A phenylalanine on a helix, with arginine and aspartate for neighbours, marked this binding site on a DUF3006 domain-containing protein from Halobacteria. The binder was a nanobody, and each variant was compared with its parent, the best design up to that point. All structures and binding effects described here were predicted by computation, not measured in a laboratory.

Target sequence: MSDGTYTATVDRIEEGIAVCLLESEGEVIDERRLDAGELPDDCGEGTVLEIELRNDEVVALTPDRGESERRRERAQSRFDRLSRRPDEER

Starting nanobody, numbered sequentially along the chain: QVQLQESGGGLVEAGGSLRLSCLGSGLSLSNIGVGWFRQAPGKEREFVASIYPGDGSTNYADSVKGRFTISRDNAKNTVYLQMSSLKPEDTAVYYCAGVDHFNNVVWGQGTQVTVSS

At the start, the binder's Ser50, Tyr52 and Val99 lay against that phenylalanine, the target's Phe79. Framework residues covered the target's Leu82 and Ser83, while CDR1 hydrogen-bonded to its Glu45.

## Proline at position 33

Gly33Pro, in CDR1, was expected to enhance affinity greatly. Glycine had only grazed the target's Phe79, whereas proline packed against both Phe79 and Ala75. The binder's Ser28 and Asn31 also gained hydrogen bonds to the target's Asp11. Proline probably supplied a compact nonpolar surface while stiffening the loop. This variant became the parent.

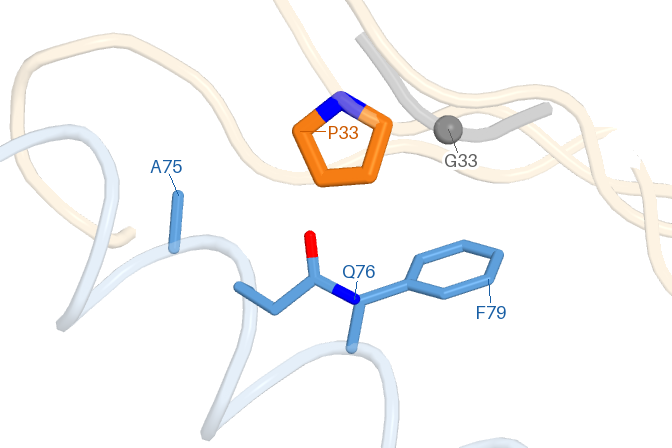
Gly33Pro beside the target's Ala75, Gln76 and Phe79, with the old residue gray, the new one orange and target residues blue. Throughout, dashed lines are the polar contacts of just the one model drawn; only those that persist from model to model count as bonds in the text.

## Arginine at position 50

Ser50Arg, in CDR2, made the modelled interaction much weaker. Arginine kept serine's contact with the target's Phe79 and added a salt bridge to Asp80, but the binder's Tyr52 came off Phe79. The long side chain may have cost more in crowding than the charge pair repaid.

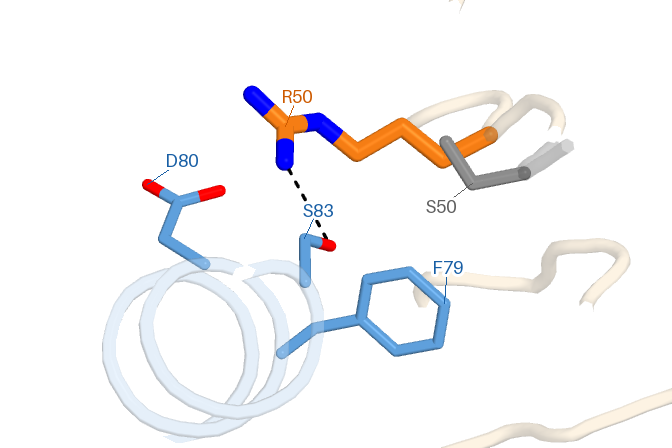
Ser50Arg with the target's Phe79, Asp80 and Ser83.

## Alanine at position 99

Val99Ala, in CDR3, gave a far poorer predicted binder. Valine had touched the target's Ala75, Arg78 and Phe79, and alanine reached only Ala75. Removing two methyl groups likely left a gap against the helix.

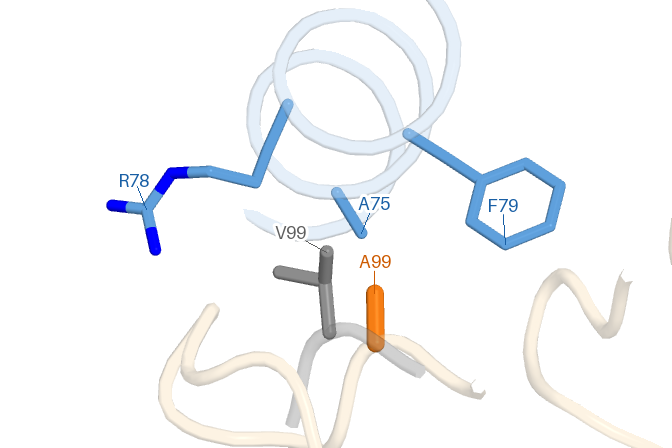
Val99Ala with the target's Ala75, Arg78 and Phe79.

## Aspartate at position 30

With Ser30Asp in CDR1, predicted affinity fell sharply. Serine had made no consistent contact, while aspartate placed a negative charge near the target's Glu45. The binder's Ser28 lost its hydrogen bonds to the target's Asp11, suggesting that repulsion had shifted the loop.

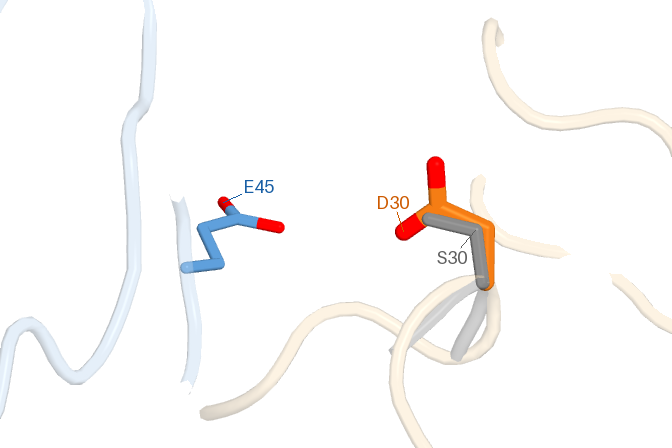
Ser30Asp near the target's Glu45, with the parent laid onto the variant's pose.

## Threonine at position 102

Phe102Thr, in CDR3, was expected to reduce affinity greatly. The ring had spread over the target's Glu23, Gly26, Glu27 and Val28. Threonine reached only the first two, and a new hydrogen bond to the Gly26 backbone apparently could not replace the lost surface.

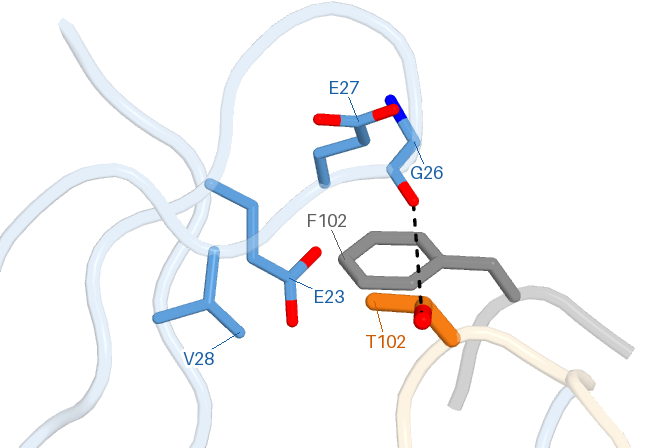
Phe102Thr with the target's Glu23, Gly26, Glu27 and Val28.

## Methionine at position 33

The modelled interaction became much weaker with Pro33Met. Methionine still met the target's Phe79 but traded Ala75 for Gln76, and the binder's Tyr52 lost its contacts with the target's Phe79 and Asp80. Like the original glycine, methionine lacked proline's backbone constraint, which may have mattered as much as nonpolar contact.

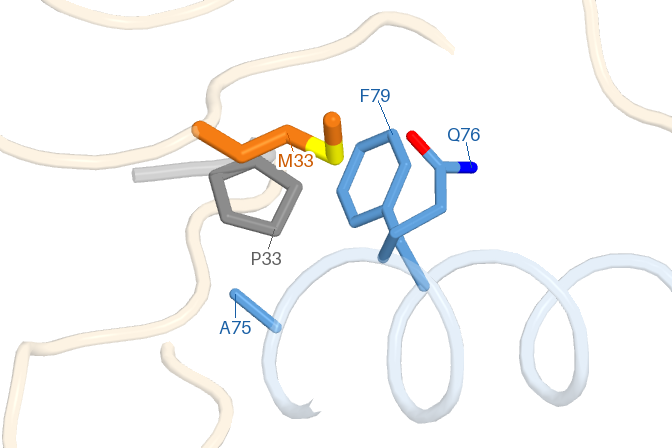
Pro33Met with the target's Ala75, Gln76 and Phe79.

## Tyrosine at position 35

Gly35Tyr, in CDR1, produced a far poorer predicted binder. Glycine had just brushed the target's Phe79, and with tyrosine the complex could not be modelled reliably. Lack of room was a plausible cause, though there were no dependable contacts to confirm it.

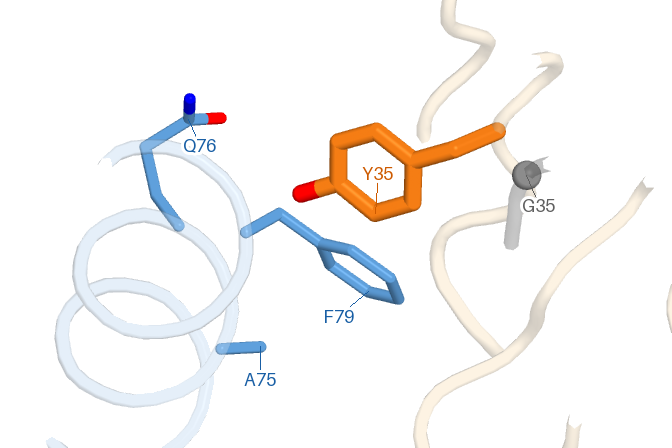
Gly35Tyr with the target's Ala75, Gln76 and Phe79.

## Threonine at position 35

Gly35Thr cut predicted affinity steeply. Threonine packed on the target's Phe79 more fully than glycine had, but the binder's Ser28 lost two hydrogen bonds to the target's Asp11. Even a modest side chain here may have changed how the nanobody sat.

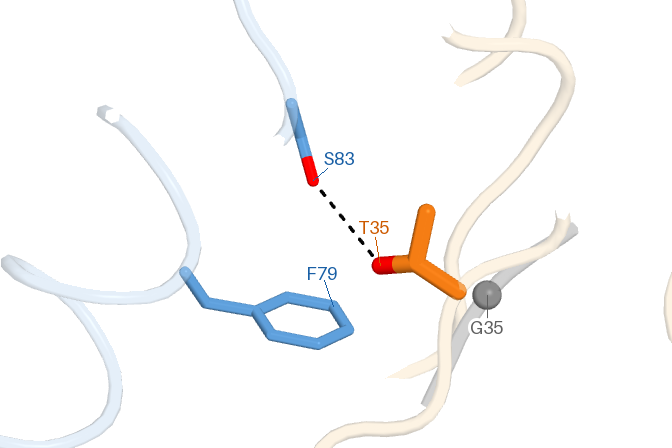
Gly35Thr with the target's Phe79 and Ser83.

## Glutamate at position 98

Gly98Glu, in CDR3, left the modelled interaction far weaker. Like glycine, glutamate scarcely met the target's Phe79, and the binder's Ser28 lost a hydrogen bond to the target's Asp11. The substitution seemed to add bulk and charge without finding a partner.

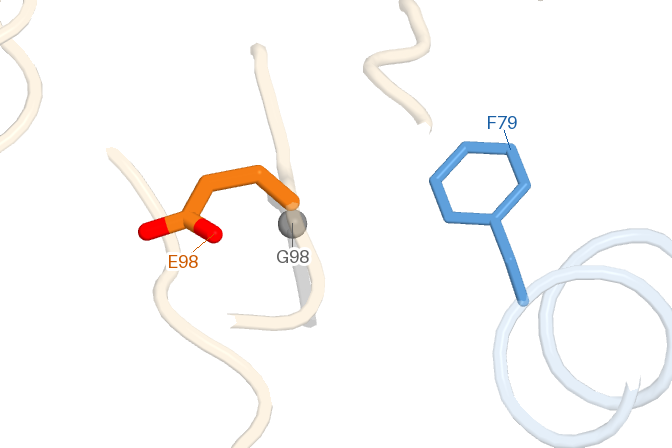
Gly98Glu near the target's Phe79.

## Methionine at position 50

Ser50Met was a much poorer predicted binder than its parent. Methionine kept serine's contact with the target's Phe79, but the binder's Tyr52 left Phe79 and Asp80 for a hydrogen bond to the target's Gln76. Two long side chains, one charged and one neutral, had now fared badly here, pointing to size as the problem.

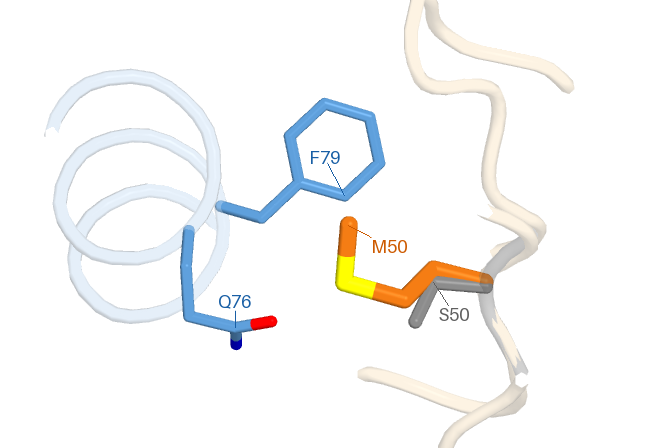
Ser50Met with the target's Gln76 and Phe79, the parent laid onto the variant's pose.

## Alanine at position 98

A large loss of affinity was predicted for Gly98Ala. Contact with the target's Phe79 stayed marginal, while the binder's Ser28 lost all its hydrogen bonds to the target's Asp11. Local contacts did not explain so large an effect from one methyl group; the loop may have needed glycine's small size or backbone freedom.

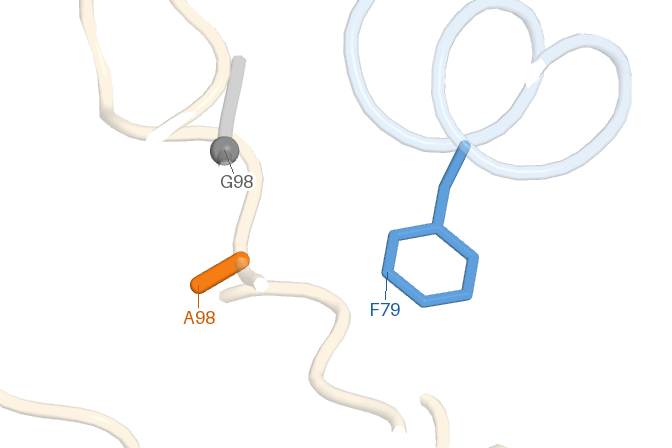
Gly98Ala near the target's Phe79.

## Tyrosine at position 28

Ser28Tyr, in CDR1, weakened the modelled interaction greatly. Serine had formed several hydrogen bonds with the target's Asp11, involving both side chain and backbone. Tyrosine kept only the one from its own backbone and rested against the target's Asp11 and Arg12. Its hydroxyl probably sat too far out to stand in for serine's.

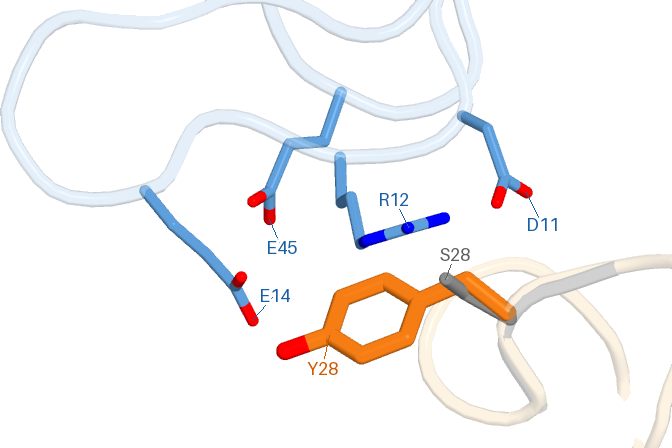
Ser28Tyr with the target's Asp11, Arg12, Glu14 and Glu45.

## Valine at position 28

Ser28Val was expected to lower affinity sharply. Valine lay against the target's Glu45 and made none of serine's bonds to Asp11, and the binder's Asn31 lost its hold on the target's Asp11 and Gly46. Together with the tyrosine variant, this suggested that a short hydrogen-bonding side chain anchored CDR1.

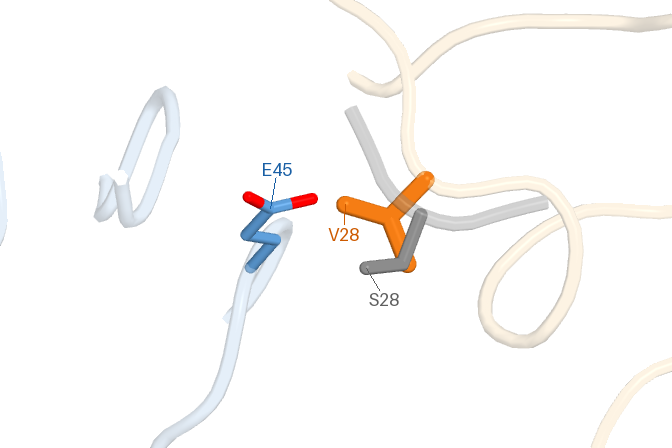
Ser28Val beside the target's Glu45, with the parent laid onto the variant's pose.

## Lysine at position 52

Tyr52Lys, in CDR2, gave a better predicted binder. Tyrosine had packed on the target's Gln76 and Phe79 and hydrogen-bonded to Asp80, while lysine kept only Gln76. Elsewhere, the binder's Pro33 gained contact with the target's Gln76 and its Phe37 with Pro86, although its Glu44 approached the like-charged Asp87.

The contacts did not clearly explain the gain. Removing the ring may have let the nanobody settle differently, and a positive charge may have suited this acidic target, though no salt bridge appeared. The new parent carried both Gly33Pro and Tyr52Lys.

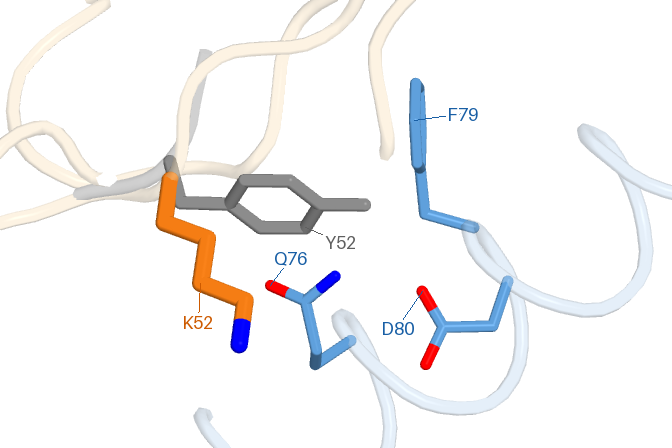
Tyr52Lys with the target's Gln76, Phe79 and Asp80.

## Valine at position 102

Phe102Val made the modelled interaction much weaker. Valine kept the ring's contacts with the target's Glu23 and Gly26 but lost Glu27 and Val28, just as threonine had. Being nonpolar was apparently not enough without the ring's reach.

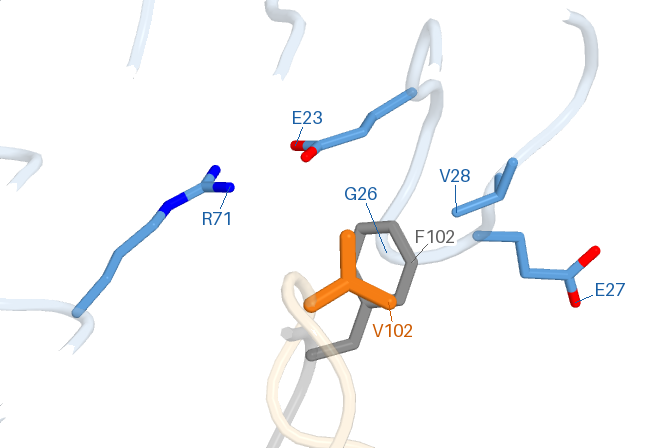
Phe102Val with the target's Glu23, Gly26, Glu27, Val28 and Arg71.

## Methionine at position 102

Predicted affinity dropped steeply with Phe102Met. Despite its length, methionine made no lasting contact with the target patch that phenylalanine had covered. All three substitutions here also cost the binder's Ser28 hydrogen bonds to the target's Asp11, so a flat, rigid ring may have steadied the wider interface.

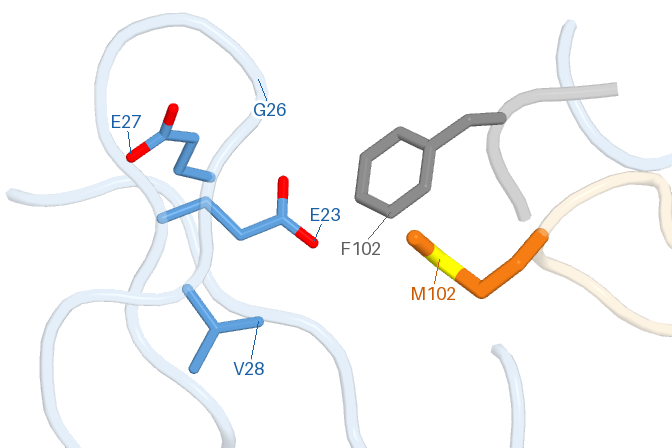
Phe102Met with the target's Glu23, Gly26, Glu27 and Val28.

## Glutamine at position 103

Asn103Gln, in CDR3, yielded a far poorer predicted binder. Glutamine retained asparagine's contact with the target's Arg74 and the backbone hydrogen bond to Arg78, but no longer packed against Arg78. The binder's Phe37 and Arg45 also came away from the target's Pro86. One extra methylene seemed enough to spoil a close fit.

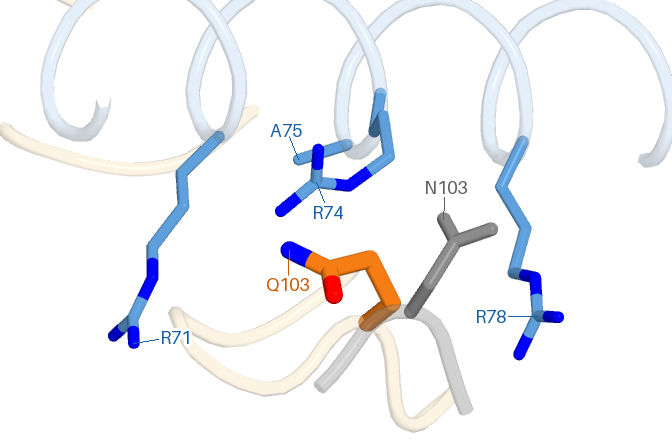
Asn103Gln with the target's Arg71, Arg74, Ala75 and Arg78.

## Lysine at position 105

Val105Lys, in CDR3, was expected to reduce affinity. Lysine preserved valine's packing on the target's Arg78 and Leu82, reached Glu89 and Arg90, and hydrogen-bonded to the Glu89 backbone. It also brought a positive charge close to Arg78, and that repulsion may have outweighed the additions.

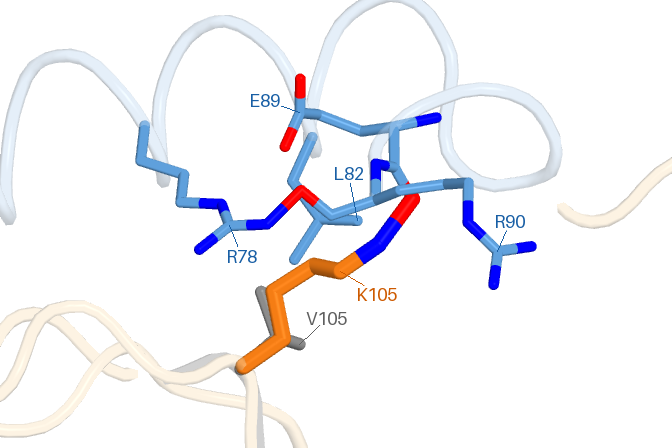
Val105Lys with the target's Arg78, Leu82, Glu89 and Arg90.

## Serine at position 35

With Gly35Ser, the predicted interaction was far weaker. Where glycine had lightly touched the target's Phe79, serine gave no trustworthy model of the complex, leaving the cause uncertain. Large, branched and small side chains had all fared badly here, suggesting a need for glycine itself.

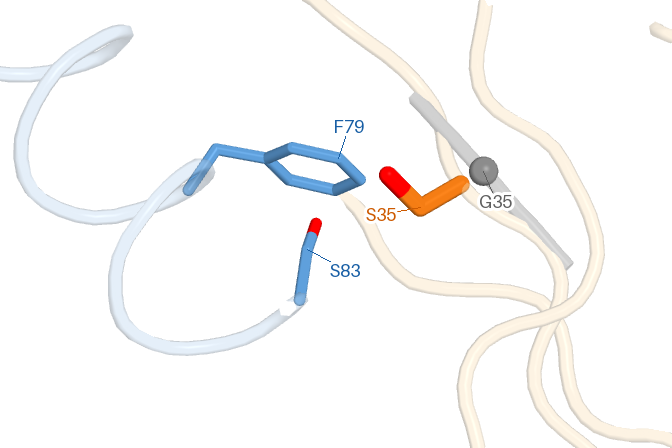
Gly35Ser with the target's Phe79 and Ser83, the variant laid onto the parent's pose.

## What the predictions favor

The best design combined Gly33Pro and Tyr52Lys. It was a far better predicted binder than the starting nanobody, with a confidently modelled interface.

Final sequence: QVQLQESGGGLVEAGGSLRLSCLGSGLSLSNIPVGWFRQAPGKEREFVASIKPGDGSTNYADSVKGRFTISRDNAKNTVYLQMSSLKPEDTAVYYCAGVDHFNNVVWGQGTQVTVSS

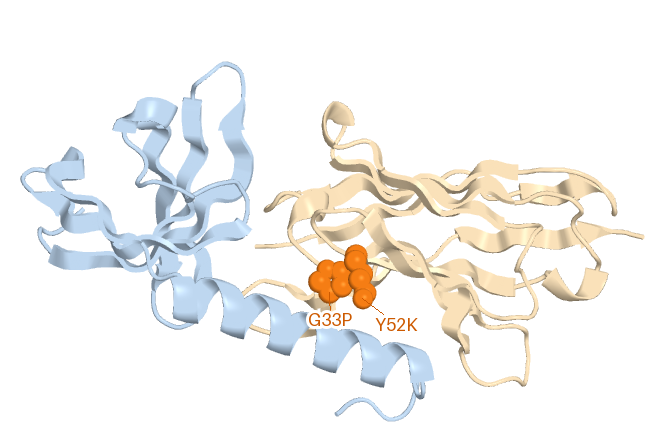
The final complex, with the target pale blue, the binder pale orange and the side chains of Gly33Pro and Tyr52Lys as orange spheres.

The predictions favor compact residues around the target's Phe79: proline at binder position 33, valine at 99, serine at 50 and glycine at 35 and 98. Beside the target's Gln76, they prefer lysine to tyrosine at 52. Along the same helix, the binder's Asn103 and Val105 suit the target's Arg78, while the untested framework residues Phe37, Phe47 and Trp107 cover its Leu82 and Ser83.

Away from the helix, they favor two anchors: serine at binder position 28 to hydrogen-bond with the target's Asp11, and phenylalanine at 102 to cover its Glu23 and Gly26 through Val28. They argue against shrinking the binder's Val99 or Phe102, enlarging its Gly35, Ser50, Gly98 or Asn103, and placing negative charge near the target's Glu45 or positive charge near its Arg78.